# Editing an antibody Fv against a Devosia bacteriocin-protection protein

Target, a bacteriocin-protection protein from an unclassified Devosia (possibly one domain of it): MSTSLASDITEALRSNTAALSTFEGLPPSHKREYLDWIEQAKRDDTRQRRIAGMIERLTRATHGQA

Starting Fv, numbered sequentially along each chain: VH: QVQLVQSGAEVKKPGSSVKVSCKASGGTSSSISISWVRQAPGQGLEWMGWISSVIEEENYAQKFQGRVIITADESSNTAYMELNSLKSEDTAVYYCAKKQHYYDGGGFGGSTKGLGIWGQGTMVTVSS VL: DIVLTQTPLSLPVSLGDQASISCRSSQSLLFSDGNNYLHWYLQKPGQSPKLLIYKASNRFSGVPDRFSGSGSGTDFTLKISRVEAEDLGVYFCSQSLQNSPITFGAGTKLELK

Folding the sequences together gives this model.
């Protein structure tokens, strides 16, 4: 109801198995932080940069633990 | 149940720098998402900037751009605000604060969007 | 930056009075998710600010029901139905429509006549 993901966010996560796995394991507060950051972008190019930034951070955190 | 505990009061000379710490405790997460807000004696509240260790971004109010550095150390759950080139006008109480997350029945939770959790404040006095 | 204008700046009251504080925004605070990103804080003497109302009308945890917030877009009101001594202090409105900057109104001092 109040928690559906926008389709561009969903597609970005589904296109990156490591990012999706990391995202799903995040605490709800961390997921909300990313979603708020993305949703508050005024321009679509900023929004897309933030989506890509989220994916990068989600995969970098996995590599940082290895 | 998150608490924010700040470092103690400081007395500084003009031209010097101050670094105030803000330690988060009582939460289940090591991430840091902290705003810094100051209040000169008898005056209103002034937002200085914000950091998120989750999205790895910091933002500053234009007034403080170039003089303020906000950082975070996830290993200690501590955020820092450093203000350089101090002037007497920088005499103020400096607060750290954060949004309150709450469970809303969804997988992502909700946020107050307002600052629900505040540190006790750190008095910084700048005098010659 | 989004400017918030509070009126009045000083509000003398007697205990038991109803009090009403206005906050007007230079831009609409209504976001695409249907929420108004306008918040109210109380700062009692010698204390940190405390969140009272978030997103225009939601009482924060532990806030008595004599506090209510209303409004949408650019015009917002905080009401106290029956002022108690513990309600005295300075009330600030604040907006968080975008990540930054957060801005505050100048404050309204609620004080005894």
């Amino acid at each position: 109801m109040s928690t559906s993901l926008a389709s561009d966010i969903t597609e970005a996560l589904r296109s990156n198995t490591a990012a999706l796995s990391t995202f799903e394991g995040l605490p709800p507060s961390h997921k909300r932080e990313y979603l708020d950051w993305i949703e508050q972008a005024k321009r679509d190019d900023t929004r897309q940069r933030r989506i890509a930034g989220m994916i990068e951070r989600l995969t970098r955190a996995t590599h940082g633990q290895a | 149940q998150v608490q924010l505990v700040q470092s103690g009061a400081e007395v500084k000379k003009p031209g010097s720098s101050v670094k105030v710490s803000c330690k988060a405790s009582g939460g289940t997460s090591s991430s840091i998402s902290i705003s810094w807000v100051r209040q000169a004696p008898g005056q209103g509240l002034e937002w200085m900037g914000w950091i998120s260790s989750v999205i790895e971004e910091e933002n500053y109010a234009q007034k403080f751009q170039g003089r303020v550095i906000i950082t975070a150390d996830e290993s200690s759950n501590t955020a820092y605000m450093e203000l350089n080139s101090l002037k007497s006008e920088d005499t103020a109480v400096y607060y750290c604060a954060k949004k309150q997350h709450y469970y809303d029945g969804g997988g992502f939770g909700g946020s107050t969007k307002g600052l629900g959790i505040w540190g006790q404040g750190t008095m910084v006095t700048v005098s010659s | 930056d989004i400017v918030l204008t509070q009126t009045p700046l000083s509000l003398p009251v007697s205990l038991g009075d109803q009090a009403s504080i206005s906050c007007r925004s230079s831009q609409s605070l209504l976001f695409s998710d249907g929420n108004n990103y306008l918040h109210w804080y109380l700062q009692k003497p010698g204390q940190s600010p405390k969140l009272l109302i978030y997103k225009a009308s939601n009482r924060f945890s532990g806030v008595p029901d004599r506090f209510s917030g209303s409004g949408s877009g650019t015009d917002f009101t905080l009401k106290i139905s029956r002022v108690e001594a513990e309600d005295l202090g300075v009330y600030f409105c604040s907006q968080s429509l975008q990540n930054s900057p957060i801005t505050f109104g100048a404050g309204t001092k609620l004080e005894l006549k």

All structures and outcomes here are computed predictions, and none has been checked by experiment.

## Heavy G110R

What does arginine in place of a CDR-H3 glycine do?

Result: The mutant is predicted to bind better and becomes the incumbent. Glycine has no lasting contact and arginine only grazes target R32, so the contacts leave the gain unexplained.

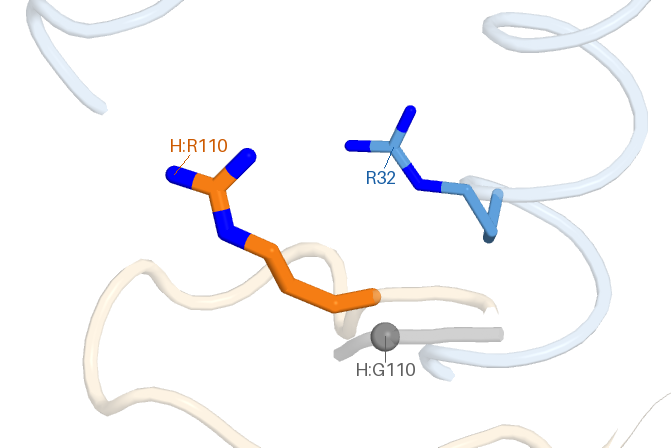
Heavy G110R beside target R32, with old side chains gray, new ones orange and target residues blue. The close-ups each come from a single predicted structure, whose polar contacts are dashed; the text follows the consensus of the predictions, so the two can differ.

## Heavy G109S

How does serine fare at the neighboring glycine?

Result: Predicted affinity is lower. Serine keeps the backbone hydrogen bond to target R32 and adds one to the backbone of target P28. These contacts alone do not explain the decline.

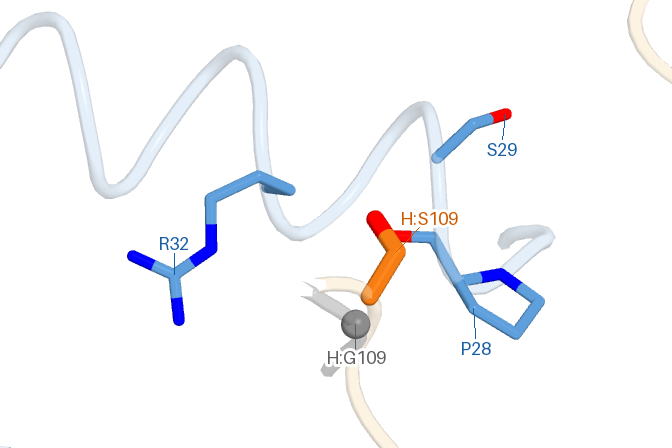
Heavy G109S with target P28, S29 and R32.

## Heavy E56Q

Does this CDR-H2 residue's charge matter?

Result: The mutant is expected to be a weaker binder. Glutamate forms a salt bridge with target R60, which glutamine only brushes. Since the two are similar in size, the missing charge is the likely cause.

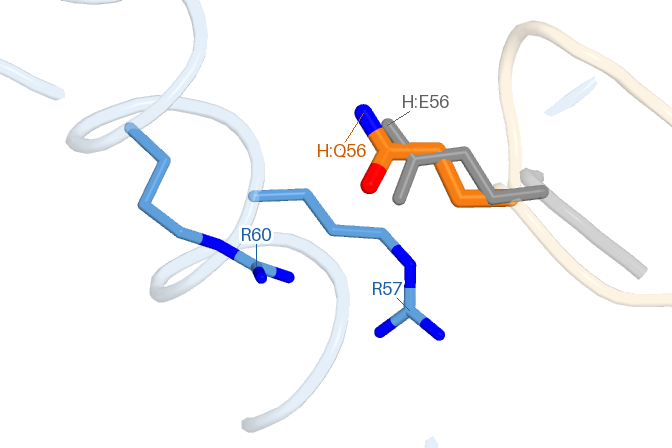
Heavy E56Q with target R57 and R60.

## Heavy F108Y + G109S + G114A

What happens when these CDR-H3 positions change together?

Result: The modelled interface improves greatly, making this the incumbent. Tyrosine keeps phenylalanine's contacts with target L5, F23, K31 and L35, and adds a hydrogen bond to the backbone of target S2. Heavy S109 lies against target P28 and hydrogen-bonds to R32, while heavy A114 makes no lasting contact.

The gain comes despite heavy K99 and K113 losing salt bridges to target D36. No single edit can take the credit, though G109S, unfavorable alone, appears to depend on its company.

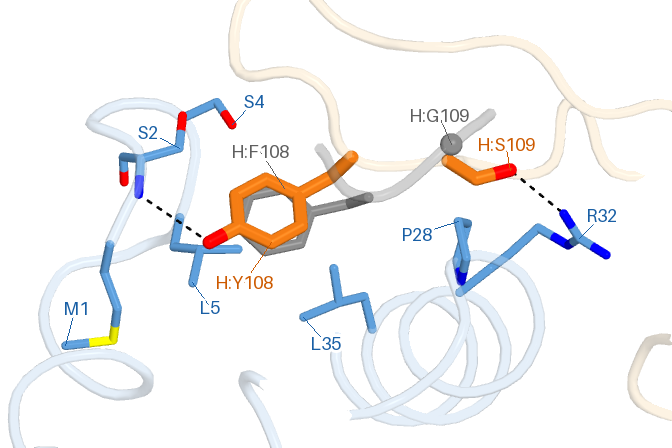
Heavy F108Y + G109S with target M1, S2, S4, L5, P28, R32 and L35.

## Heavy S33T + D104G + light Q98I

How do edits across CDR-H1, CDR-H3 and CDR-L3 combine?

Result: The combination is computed to be unfavorable. Heavy T33 retains the hydrogen bond to target E33, and light I98 gains a backbone bond to target Q40. However, heavy G104 gives up aspartate's bond to target S4, and heavy S52 loses its bond to target E33. These losses may outweigh the gains.

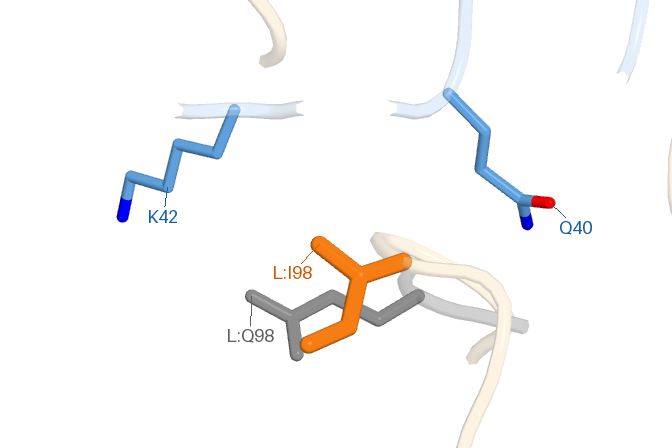
Light Q98I with target Q40 and K42.

## Heavy S30I + D104N

What about isoleucine in CDR-H1 with an amide in CDR-H3?

Result: Predicted affinity is much lower. Isoleucine, like serine, only skims target S29 and H30. Asparagine loses the hydrogen bond to target S4, and heavy G106 loses its backbone bond to target S2, suggesting a looser hold on the target's N-terminus.

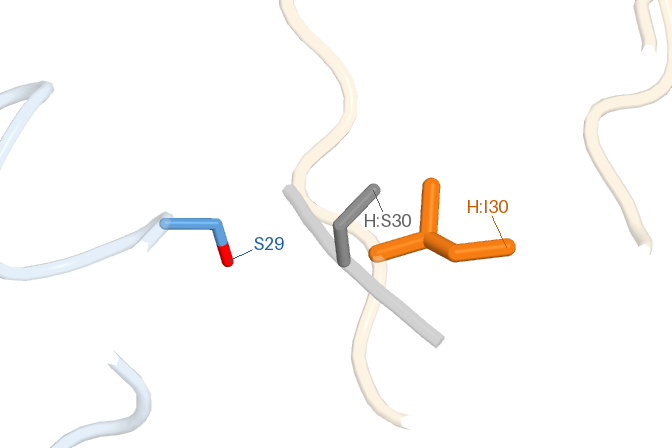
Heavy S30I with target S29.

## Heavy K113T

Can threonine stand in for this CDR-H3 lysine?

Result: The mutant is predicted to bind far worse. Lysine only grazes target Q40, and threonine has no lasting contact. Heavy S31 also loses target S29, hinting at a wider shift, but the local change explains little.

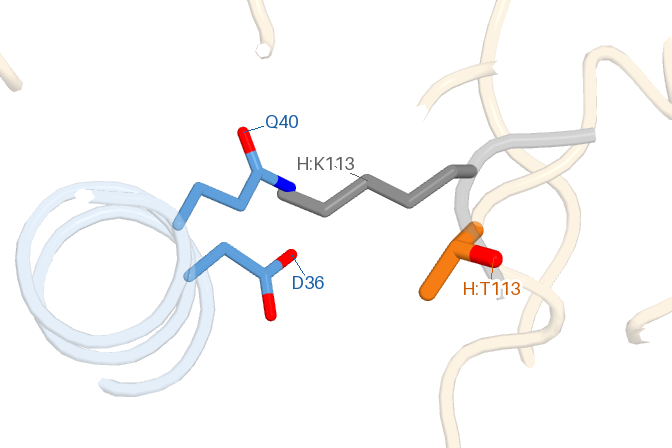
Heavy K113T with target D36 and Q40.

## Heavy R110G + K113L

What follows from removing two positive charges in CDR-H3?

Result: The modelled interface deteriorates sharply. Leucine rests against target D36 and Q40, but glycine gives up arginine's contact with target L35. Losing both charges near the acidic target D36 may contribute.

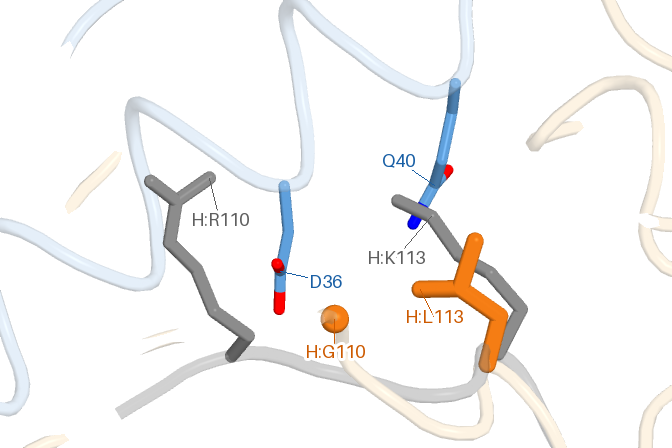
Heavy R110G + K113L with target D36 and Q40, the old binder overlaid on the new pose.

## Heavy D104E

Is a longer acid equivalent in CDR-H3?

Result: This mutant is expected to be a much weaker binder. Glutamate keeps the charge but loses the hydrogen bond to target S4, and heavy S31 leaves target S29. Side-chain length seems to matter here.

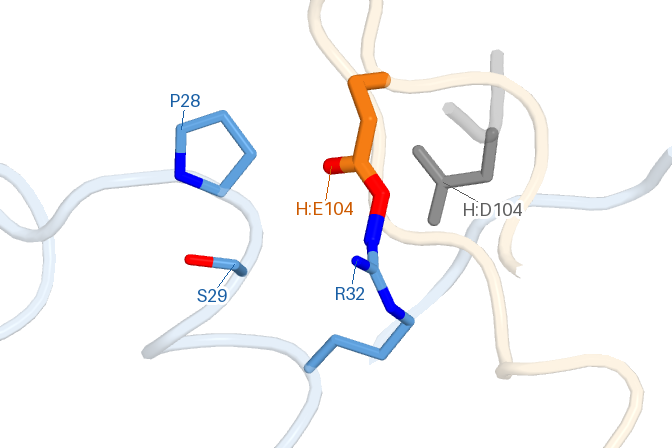
Heavy D104E with target P28, S29 and R32, the old binder overlaid on the new pose.

## Heavy H101L + light Q98Y

How do less polar residues fare in both CDR3 loops?

Result: The pair is computed to be strongly unfavorable. Tyrosine sits more firmly against target K42 than glutamine does. Leucine still meets target R32 but cannot make histidine's hydrogen bond to it, one possible cost.

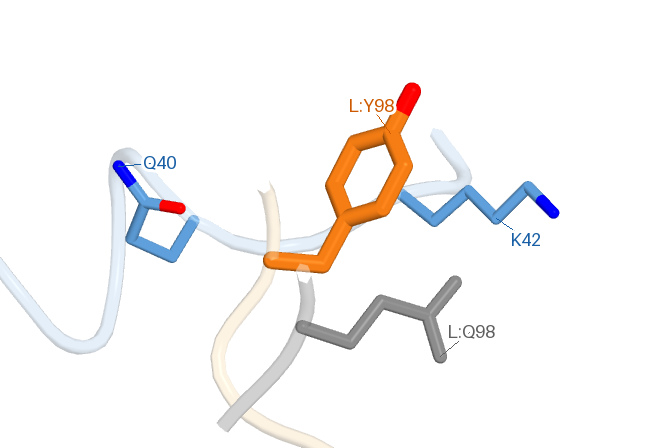
Light Q98Y with target Q40 and K42.

## Heavy S31Q + light L29V

What does one edit in each CDR1 bring?

Result: Predicted affinity is higher, and this mutant takes over as the incumbent. Heavy Q31 gives up serine's contacts with target S29 and H30, but neighboring heavy I32 settles against target S29, H30 and E33. That repacking may outweigh heavy D104's lost bond to target S4. Light position 29 has no lasting contact before or after, and neither edit is tried alone.

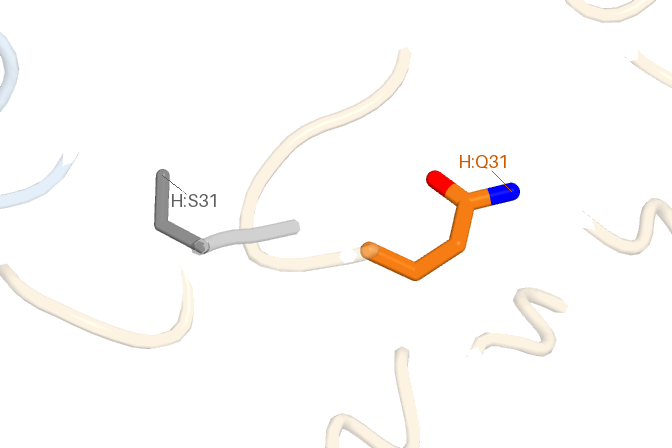
Heavy S31Q, the old binder overlaid on the new pose, with no target residue close enough to draw.

## Heavy S109P + S111N + light Q98H

What if two CDR-H3 serines change along with CDR-L3?

Result: The mutant is predicted to bind far worse, and its placement is unreliable. In the incumbent, heavy S109 hydrogen-bonds to target R32, the heavy S111 backbone bonds to target D36, and light Q98 meets target K42. Proline lacks serine's hydroxyl and restricts the backbone, so it may disturb the loop.

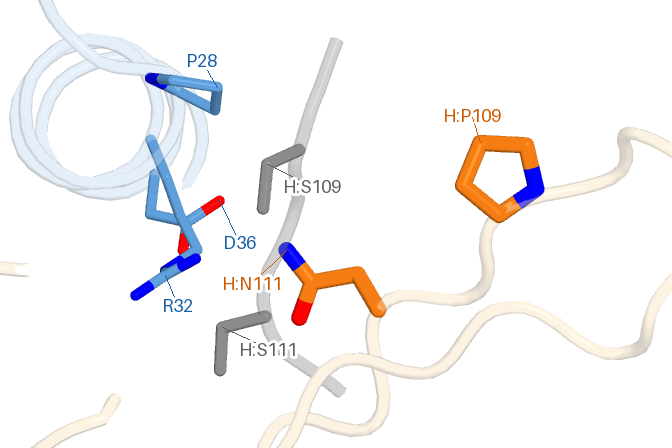
Heavy S109P + S111N with target P28, R32 and D36, the mutant overlaid on the earlier pose.

## Heavy S53T + T112I

How do bulkier residues sit in CDR-H2 and CDR-H3?

Result: Predicted affinity drops steeply, with no trustworthy bound arrangement. Neither original residue holds the target, so contacts offer no explanation. Altered loop shape is one possibility.

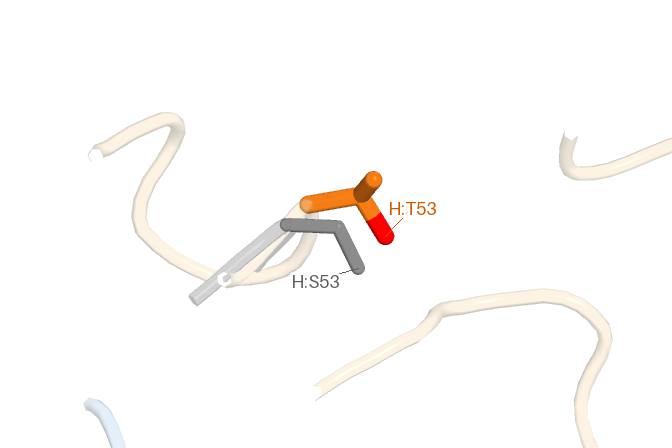
Heavy S53T, with no target residue close enough to draw.

## Heavy Y103L + G106Q + S111E

What comes of edits spread along CDR-H3?

Result: The set is computed to be highly unfavorable, and its position on the target is uncertain. Originally, heavy Y103 brushes target P28, while the heavy G106 and S111 backbones bond to target S2 and D36, respectively. Replacing glycine could strain the loop, and glutamate could repel target D36.

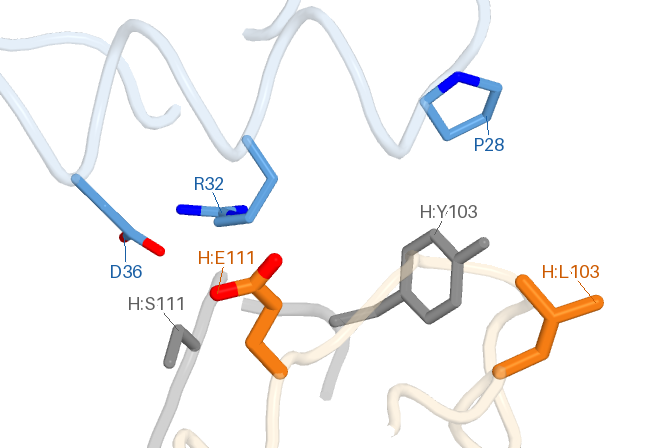
Heavy S111E + Y103L with target P28, R32 and D36.

## Heavy Q100G

What does glycine do early in CDR-H3?

Result: The modelled interface deteriorates. Neither residue engages the target, but heavy Y108 loses target L35 and heavy S109 loses target P28. Although heavy K99 regains its salt bridge to target D36, added flexibility may loosen the loop's packing.

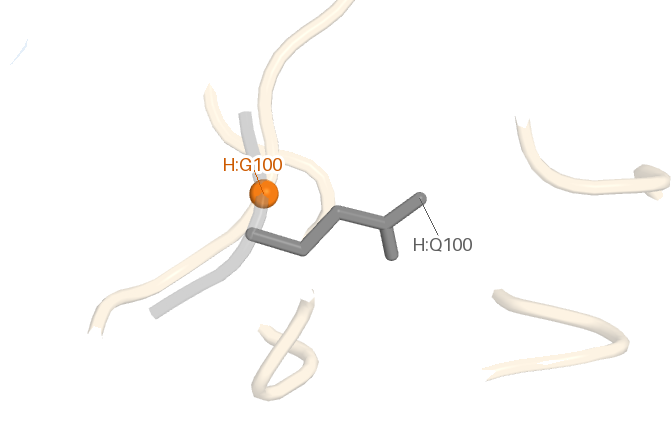
Heavy Q100G, with no target residue close enough to draw.

## Heavy Y108L + S111G

How do smaller side chains perform in CDR-H3?

Result: The mutant is expected to be a far weaker binder. Leucine keeps target K31 and L35 but loses S2, L5 and F23, suggesting it cannot span the patch the ring covers. Heavy G111 also drops the backbone bond to target D36, so either edit could contribute.

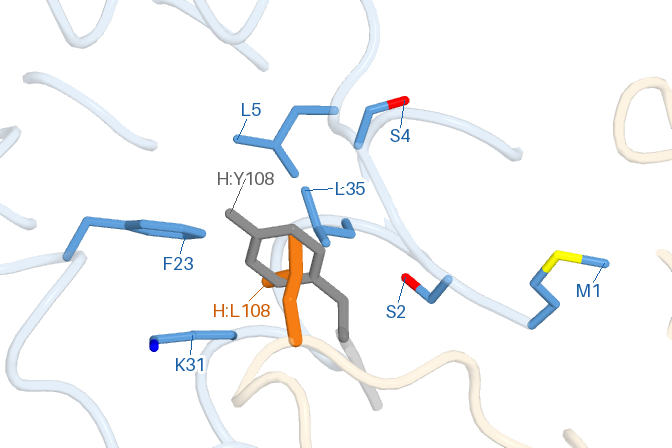
Heavy Y108L with target M1, S2, S4, L5, F23, K31 and L35.

## Heavy I32L + light F31H

What about a leucine in CDR-H1 and a histidine in CDR-L1?

Result: Predicted affinity is much lower. Leucine loses isoleucine's contacts with target S29, H30 and E33. Histidine trades phenylalanine's packing against target Q40 for a hydrogen bond to the target E39 backbone, and heavy R110 loses its salt bridge to target D36.

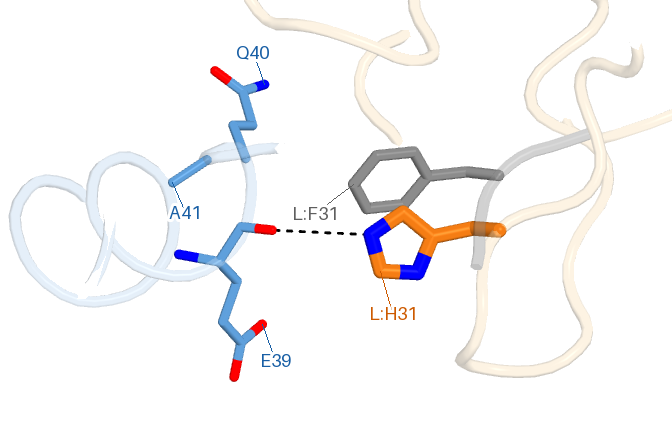
Light F31H with target E39, Q40 and A41.

## Heavy I32L

What does the leucine do alone?

Result: The mutant is predicted to bind worse. Heavy Q31 takes over the contacts with target S29, H30 and E33, but heavy E56, E57 and E74 lose bonds to target R57, W37 and H30, respectively. Isoleucine's branching may position this region better. The decline is smaller than the pair's, suggesting light F31H adds a cost.

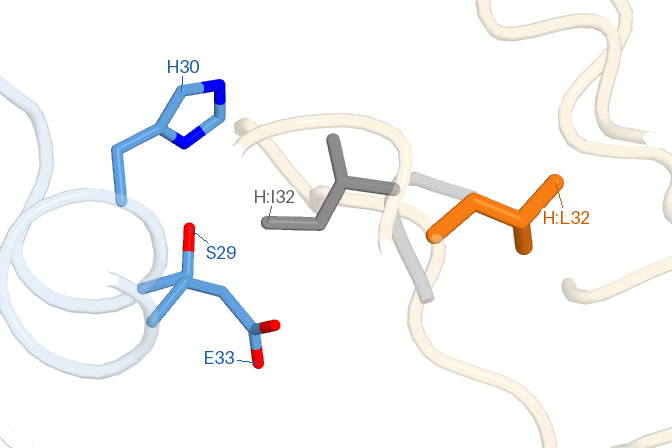
Heavy I32L with target S29, H30 and E33.

## What this target wants

The best design carries heavy S31Q + F108Y + G109S + G110R + G114A + light L29V. It is predicted to bind far better than the start, with a confidently modelled interface.

Final sequence: VH: QVQLVQSGAEVKKPGSSVKVSCKASGGTSSQISISWVRQAPGQGLEWMGWISSVIEEENYAQKFQGRVIITADESSNTAYMELNSLKSEDTAVYYCAKKQHYYDGGGYSRSTKALGIWGQGTMVTVSS VL: DIVLTQTPLSLPVSLGDQASISCRSSQSVLFSDGNNYLHWYLQKPGQSPKLLIYKASNRFSGVPDRFSGSGSGTDFTLKISRVEAEDLGVYFCSQSLQNSPITFGAGTKLELK

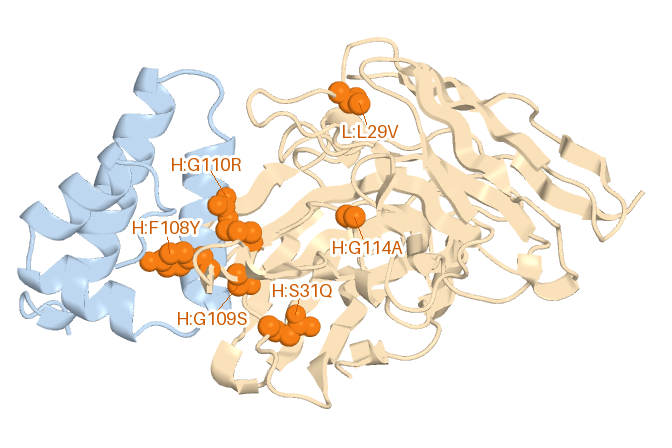
The final complex, target pale blue and binder pale orange, with changed side chains as orange spheres.

In CDR-H3, the predictions favor an aromatic at heavy 108, with tyrosine covering target L5, F23, K31 and L35 and bonding to S2. Alongside it, heavy S109 offers a hydroxyl to target R32, and the heavy S111 backbone holds target D36. Long, positive residues suit heavy 110 and 113, near target D36 and Q40.

Elsewhere they favor isoleucine at heavy 32 against target S29, H30 and E33, and an acid at heavy 56 facing target R57 and R60. Heavy S33 and S52 hydrogen-bond to target E33, the hydrophobic heavy V54 and I55 cover target Y34, and light F31 rests on target Q40.

The predictions argue against neutralizing heavy E56, lengthening heavy D104, or making heavy K113T, Q100G or I32L. Residues with little direct contact can still matter, and an added hydrogen bond does not guarantee higher predicted affinity.